Student: What surface of the target does this binder cover?

Tutor: A patch of strands, helices and loops on NADH-quinone oxidoreductase subunit C from a Marinimicrobia bacterium, mixing hydrophobic and charged side chains. The structures and binding changes we discuss are a computer model's predictions, not measurements.

Student: The target sequence is: MTSKEIKKTLDRQFPGSVIENVDFAERQVELKPDQWLEIATFLKNDPGLSFDQLECVTGIDTGEDGPLQSRYNLHSMEHRHKIEVVISLDRSNPKVASIEQVWRVGDWFERETYDMFGIIYEGHRDLRRILCPEDWEGWPLRKDYETQETYHGIVVSKIKEEEWE

The starting nanobody is: QVQLVETGGGLVQPGGSLKLSCAASGSSSFILRWGWYRQAPGKQRELVATMLLDRPTISEDSVKGRFTISRDNAKNTVYLQMNSLKPEDTAVYYCNAIFLGLDDPSYWGQGTQVTVSS

Here is the predicted structure of the unmutated complex.
Amino acid sequence: MTSKEIKKTLDRQFPGSVIENVDFAERQVELKPDQWLEIATFLKNDPGLSFDQLECVTGIDTGEDGPLQSRYNLHSMEHRHKIEVVISLDRSNPKVASIEQVWRVGDWFERETYDMFGIIYEGHRDLRRILCPEDWEGWPLRKDYETQETYHGIVVSKIKEEEWE
Amino acid sequence: QVQLVETGGGLVQPGGSLKLSCAASGSSSFILRWGWYRQAPGKQRELVATMLLDRPTISEDSVKGRFTISRDNAKNTVYLQMNSLKPEDTAVYYCNAIFLGLDDPSYWGQGTQVTVSS
């Protein structure tokens, strides 16, 4: 299927879920968060879609008080089509359903995205900080994040500007 | 333009060793986290190992003690040392890097094939 056909299929199966965004690349589809787990299950299991591969989950901060985004790169090996699902989330309460039960690798990607951006994946079996130490303050990939100068006596700010090994 | 390029894949006999490398180019931004993932034919992509700063994590018991992740920040390179290879380690291996300070922080390599067969 083409990206347009995929969007039409989603809009037909989940009326009102597809957000029209003329600025997105052809392969991108923006969805409302409310039905994400159902839509993800349909994307994987529908014979015409067969998105059996979750290649990554990526967090994005759109800046300025704009939304956070959870982005999903999906691939069907059978149909050789790809799509990027974009879900915009309220920055003050960034919650979306976990899809780890749909694609098992999503377990790790969601933990990583939570750790870096603070996006809450509801229903995730073990959502905790796995990359940053548990006492790490804040969400390091958010654009309003101020880099700590030290962490337990280690100079963190130099990590962005210099080698730190 | 950020690029990640994996090397070091190939055909190896069971019990053999390979060392994968992934080099990043196109940005001077610091790489906060490196990851190695693999995908066998007909299977979902799975995490193998990560390195946040200087802290390695091996994701699965099946590779624990056999695989070691390391990094060389001067070369913007991550390594995966794979020892005691088994046929079930056959997969395409992908590297991933998370950069500090980029609008799109996460980048993937194209993958390198590892085949373990007698």

Numbering runs sequentially along each chain, with no antibody scheme. In the binder, Asp54 of CDR2 has no steady contact, and Asp104 of CDR3 grazes the target's Ile60. What is the predicted effect of D54L/D104N on binding?

Tutor: Negative, so the start remains the parent, the design each variant is built on and compared with. The variant has no reliable pose. Both edits remove a negative charge, but the old contacts don't explain the loss.

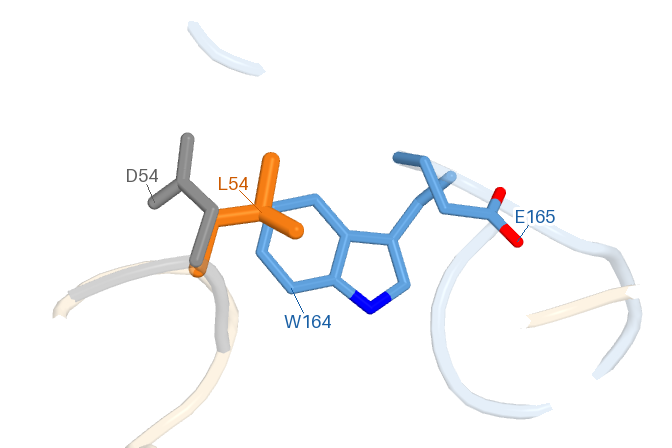
D54L laid onto the earlier pose near the target's Trp164 and Glu165, with the old side chain gray, the new one orange and target residues blue. Dashes in these pictures mark polar contacts in a single prediction; the text follows the consensus of the predictions, so the two can differ.

Student: The binder's Arg33, in CDR1, forms a salt bridge with the target's Glu112 and leans on Leu131, while its Arg55, in CDR2, rests on the target's Pro133. Is R33V/R55S predicted to be the better binder?

Tutor: No, predicted worse, and no convincing placement emerges. Two long side chains become short ones, probably giving up both the charge pair and some packing.

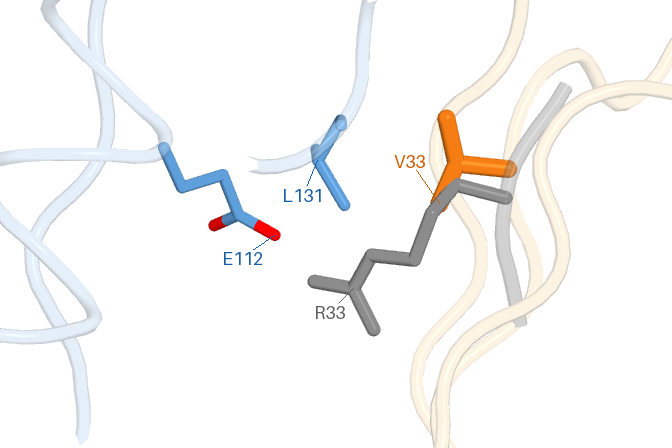
R33V with the target's Glu112 and Leu131.

Student: The binder's Leu52, in CDR2, sits against the target's Leu131 and Cys132. Is modelled binding worse or better with L52F/D54N, which also alters the unengaged Asp54?

Tutor: Worse, with an uncertain pose. A rigid ring may fit that loop less well than leucine, though losing Asp54's charge could matter too.

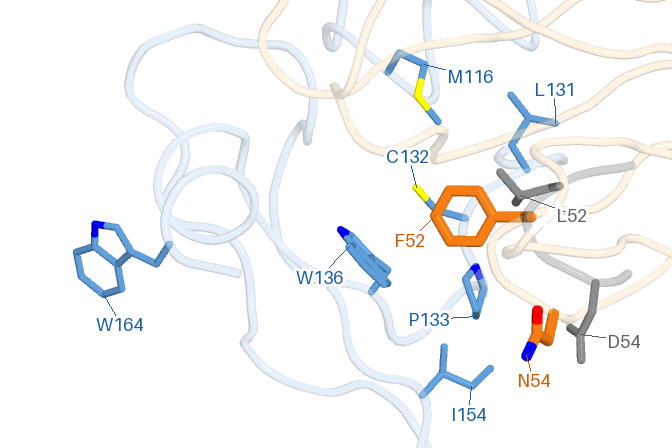
L52F/D54N with the target's Met116, Leu131, Cys132 and Pro133.

Student: In CDR3, Phe99 brushes the target's Leu141, and Leu100 brushes Pro140 and Leu141. How does F99Y/L100K compare with the parent in predicted affinity?

Tutor: It falls short, and the model cannot place it with confidence. A hydroxyl and a charge may be unwelcome beside that nonpolar pair.

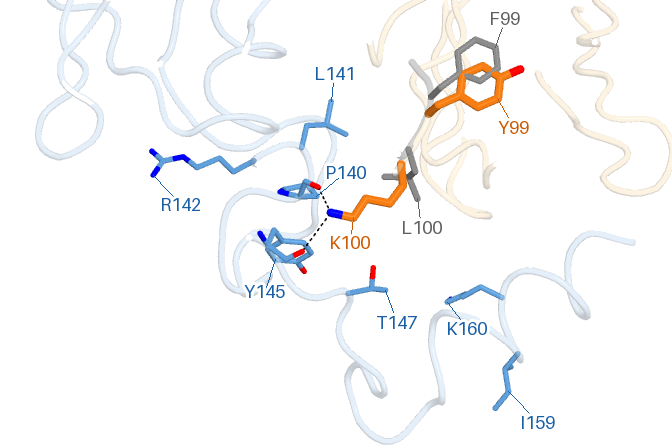
F99Y/L100K with the target's Pro140, Leu141 and Tyr145.

Student: The binder's Leu32, in CDR1, just reaches the target's Met116, and its Arg55 lies on Pro133. Does L32I/R55M cost us any predicted binding?

Tutor: Yes, binding is lost, along with any dependable pose. Methionine keeps much of arginine's length without its charge, and isoleucine branches nearer the backbone than leucine. Either could be responsible.

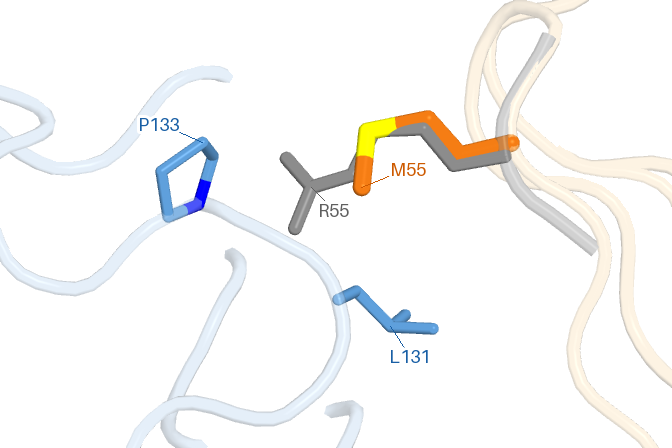
R55M laid onto the earlier pose, with the target's Leu131 and Pro133.

Student: The binder's Arg33 pairs with the target's Glu112 and touches Leu131, and Ser106 in CDR3 only skims the target's Thr58. Would R33L/S106R be a step backward?

Tutor: No, a predicted step forward, and it becomes the parent. Leu33 still lies against Glu112 and Leu131, while Arg106 takes over the salt bridge to Glu112. Arg106 also packs against the target's Cys56 and Phe109 and hydrogen-bonds to its Thr58 and Val57 backbone. Elsewhere, the binder's Gln44 switches its backbone hydrogen bond from the target's Arg104 to Asp52. The likely benefit is that the acid keeps a partner, now one that also grips the strand, but neither edit appears alone.

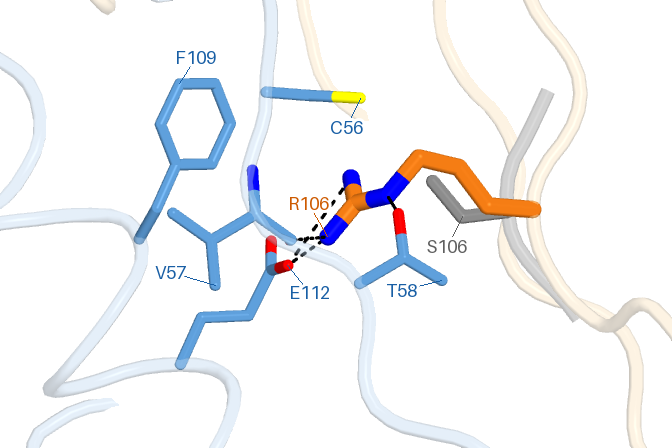
S106R with the target's Cys56, Val57, Thr58, Phe109 and Glu112.

Student: Pro56 and Thr57 in CDR2 make no lasting contact. What does P56L/T57F do to predicted binding?

Tutor: The effect is positive, so both edits are carried forward. Leu56 only grazes the target's Leu131 and Pro133, and Phe57 has no steady partner, but the neighboring Ile58 now meets the target's Trp108 and Ile130. Perhaps removing proline lets the loop settle differently.

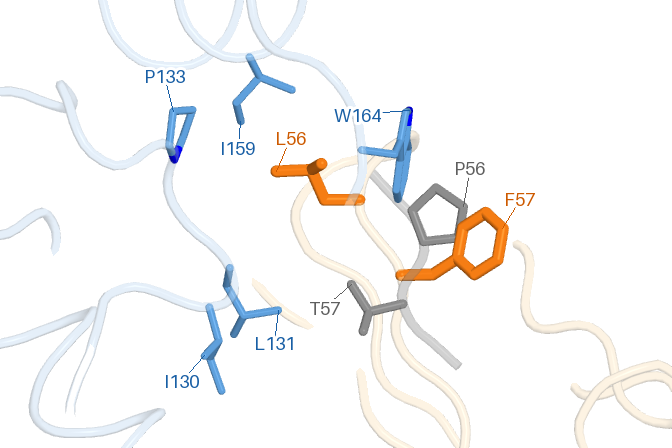
P56L/T57F with the target's Ile130, Leu131 and Pro133.

Student: In CDR3, Ile98 presses on the target's Glu112 and Leu141, and Asp103 forms a salt bridge with its Lys143. Is I98A/D103S predicted to bind better?

Tutor: No, far worse, with no trustworthy pose. Alanine probably leaves a gap, and serine cannot balance lysine's charge.

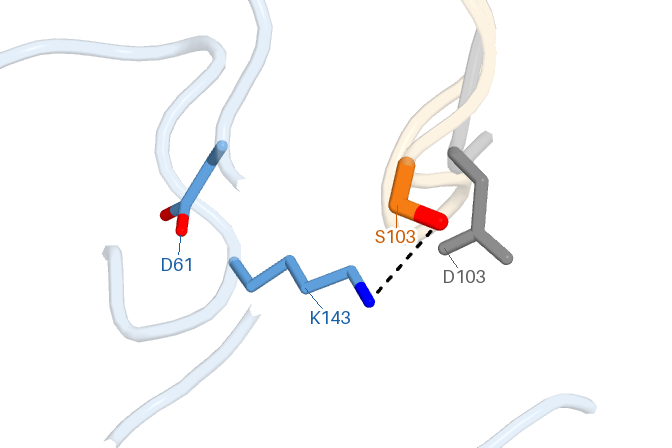
D103S with the target's Asp61 and Lys143.

Student: The binder's Phe57 has no regular contact, and its Phe99 lightly touches the target's Leu141. Is binding expected to be worse or better with F57S/F99I?

Tutor: Worse. Neither new residue engages the target steadily. So little contact is lost that the cause is unclear, though the rings might support the binder's own loops.

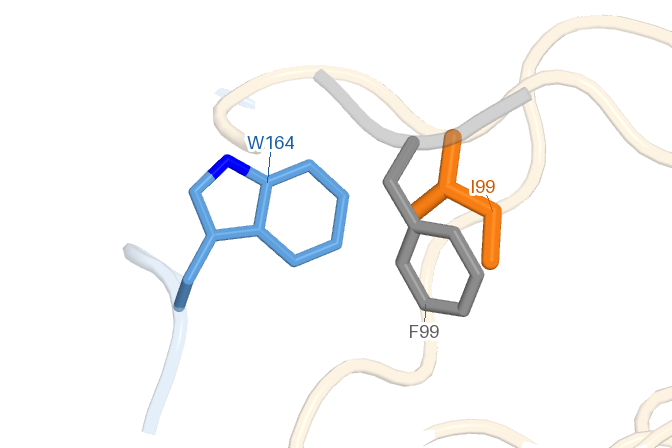
F99I with the target's Trp164.

Student: In CDR3, Gly101 has no steady partner and Asp104 skims the target's Ile60. How does G101R/D104N compare in predicted affinity?

Tutor: It outperforms the parent and replaces it. Arg101 brushes the target's Lys143, Asn104 brushes Thr58 and Ile60, and the binder's Leu32 gains packing against the target's Leu141. A more positive loop may suit this acidic target, or replacing glycine may steady it. D104N also appeared in a losing variant, so its own contribution is unknown.

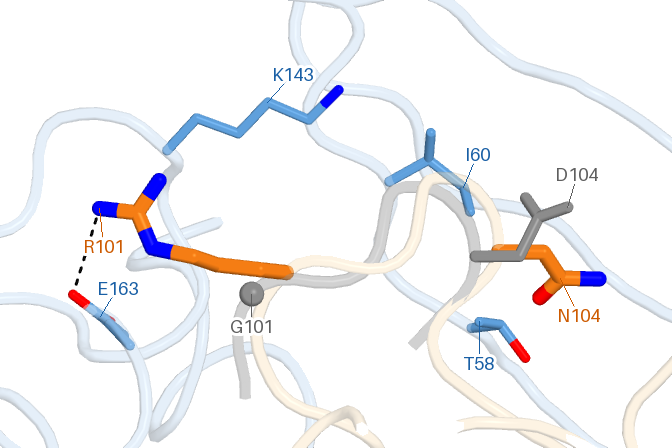
G101R/D104N with the target's Thr58, Ile60, Lys143 and Glu163.

Student: The binder's Arg55 still rests on the target's Pro133, and its Leu100 now lies against Glu163. Does R55G/L100G cost anything in the model?

Tutor: Yes, a great deal, and the pose shifts. Gly55 just reaches the target's Lys160, and Gly100 holds no contact. The binder's Ile58 picks up the target's Leu131, but its Leu32, Leu33 and Leu52 lose Pro140, Leu131 and Cys132, respectively. Two glycines probably strip away packing and loosen both loops.

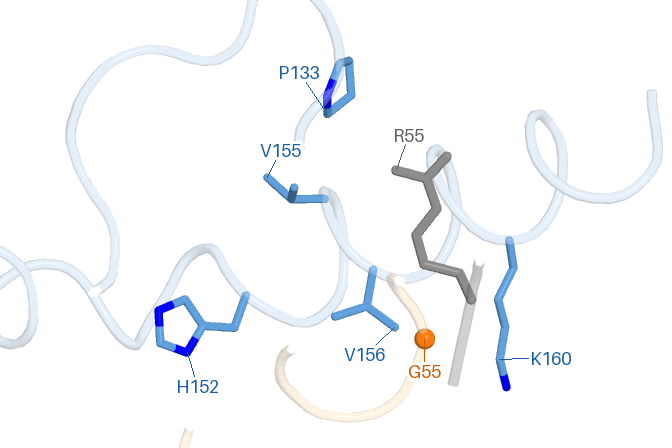
R55G with the target's Pro133, Val155 and Lys160.

Student: The binder's Leu32 nestles against the target's Pro140 and Leu141, with Arg55 on Pro133. Would L32F/R55G be a step backward?

Tutor: Yes, predicted binding worsens sharply, and the binder moves. Phe32 meets the target's Cys132, Trp136 and Pro140, while Gly55 has no steady contact. In the framework, Tyr37 trades the target's Trp108 and Phe109 for a hydrogen bond to Glu112, and Gln39 loses its bond to the target's Gln53. The new contacts seem not to repay the disturbed fit.

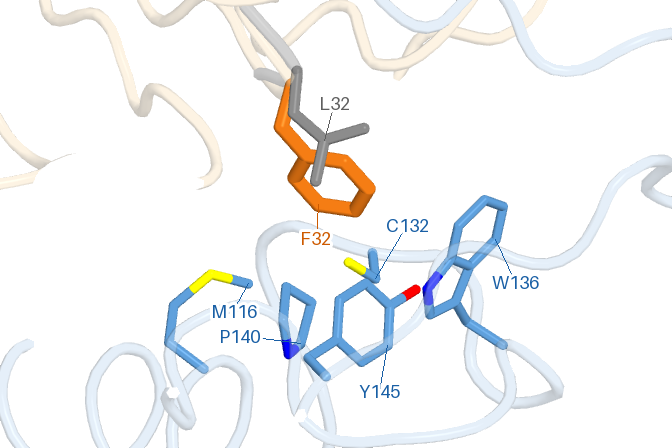
L32F, with the old binder laid onto the new pose, near the target's Cys132, Trp136 and Pro140.

Student: In this parent, neither Ile58 in CDR2 nor Leu102 in CDR3 keeps a steady contact. What is the predicted effect of I58T/L102G?

Tutor: Strongly negative, with no credible pose. The contacts don't account for it, although both hydrophobic side chains might help shape their loops.

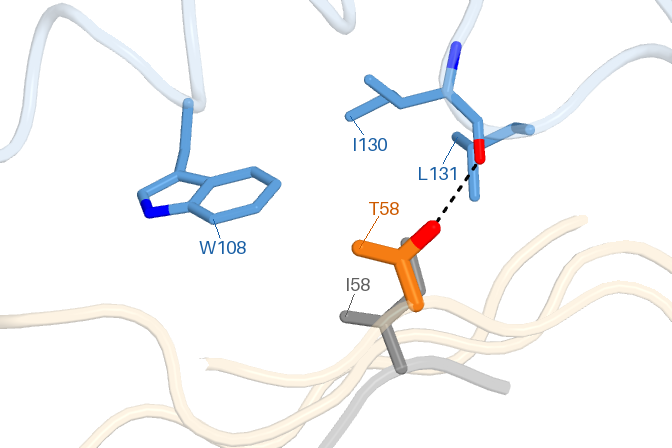
I58T with the target's Trp108, Ile130 and Leu131.

Student: L32F/L102G changes the leucine on the target's Pro140 and Leu141 together with the unengaged one. Is it predicted to be the better binder?

Tutor: No, much worse, and its placement is unresolved. The ring may crowd that loop, or glycine may make CDR3 too flexible.

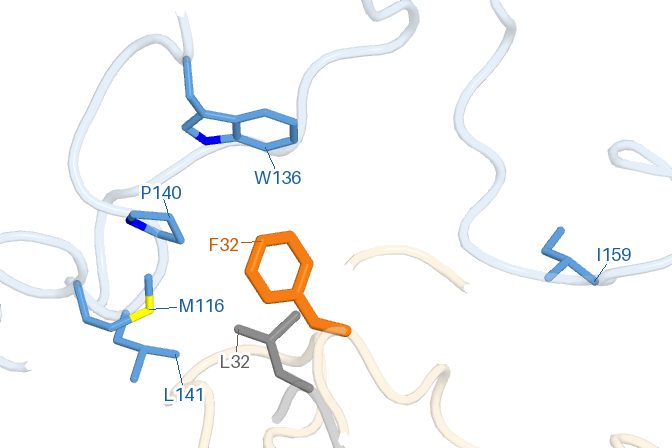
L32F with the target's Met116, Trp136, Pro140 and Leu141.

Student: L32F/I58T alters that same contact and the binder's unengaged Ile58. Is modelled binding worse or better?

Tutor: Far worse, again without a reliable pose. Every pairing of L32F, I58T and L102G fares badly, which suggests more than one of them is harmful.

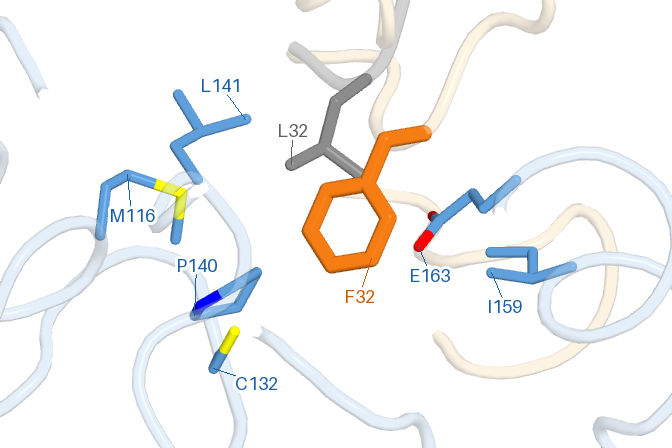
L32F with the target's Met116, Cys132, Pro140 and Leu141.

Student: L32F/D103G replaces the binder's Leu32, on the target's Pro140 and Leu141, and its Asp103, paired with Lys143. How does its predicted affinity compare?

Tutor: It falls far short, and the model finds no firm position for it. Glycine cannot form the salt bridge, and phenylalanine may be too bulky. L32F loses with every partner tried, but is never tested alone.

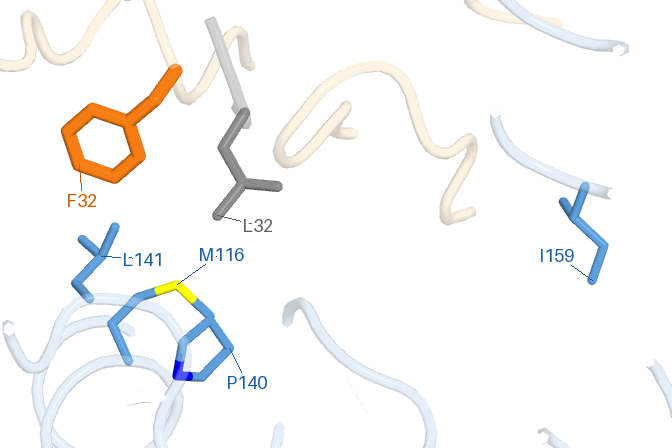
L32F with the target's Pro140, Leu141 and Ile159.

Student: The binder's Ile98 contacts the target's Glu112 and Leu141, and Pro105 in CDR3 sits on the target's Thr58. Does I98V/P105F cost any predicted binding?

Tutor: Yes, the loss is large and the pose uncertain. Valine may underfill its site, while replacing proline with a large ring could displace the adjacent Arg106.

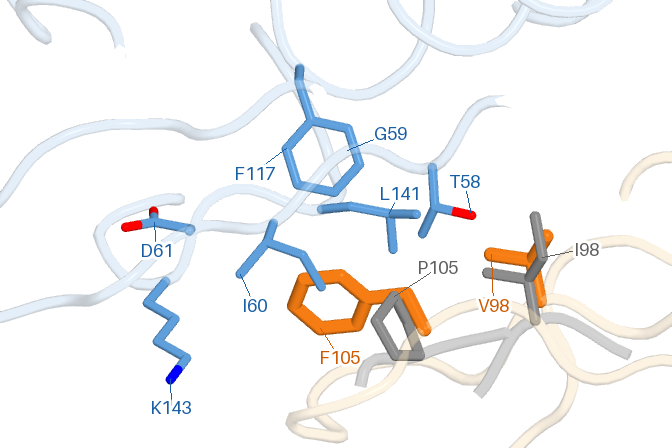
I98V/P105F with the target's Thr58, Phe117, Leu141 and Lys143.

Student: Which design comes out best overall?

Tutor: The one carrying R33L/P56L/T57F/G101R/D104N/S106R. It is predicted to bind far better than the start, with moderate confidence in its interface.

Its sequence is: QVQLVETGGGLVQPGGSLKLSCAASGSSSFILLWGWYRQAPGKQRELVATMLLDRLFISEDSVKGRFTISRDNAKNTVYLQMNSLKPEDTAVYYCNAIFLRLDNPRYWGQGTQVTVSS

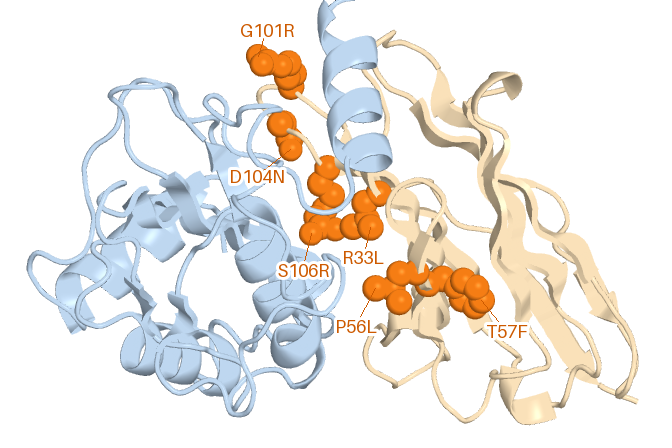
The final complex, with the target pale blue, the binder pale orange and side chains that differ from the start as orange spheres.

Student: So what does this target want from a binder?

Tutor: The predictions favor arginine at binder position 106, reaching the target's Glu112 and the strand from Cys56 to Thr58, and aspartate at 103 opposite Lys143. They favor aliphatic side chains, Leu32, Leu33, Leu52 and Ile98, over the target's Leu131, Cys132, Pro140 and Leu141. In the framework, Tyr37 and Leu47 cover the target's Trp108, and the binder's own Trp108 meets the target's Cys56 and Phe109.

They also favor keeping the binder's Arg55 on the target's Pro133, and its Asp54, which pairs with Lys158 in the final design. Every variant replacing either loses. The changes to avoid appear to be new aromatic rings at binder positions 32, 52 or 105, smaller residues at 98, and new glycines in the loops, even where the old residue has no steady contact. Since all edits come in pairs, these single-position preferences remain inferences.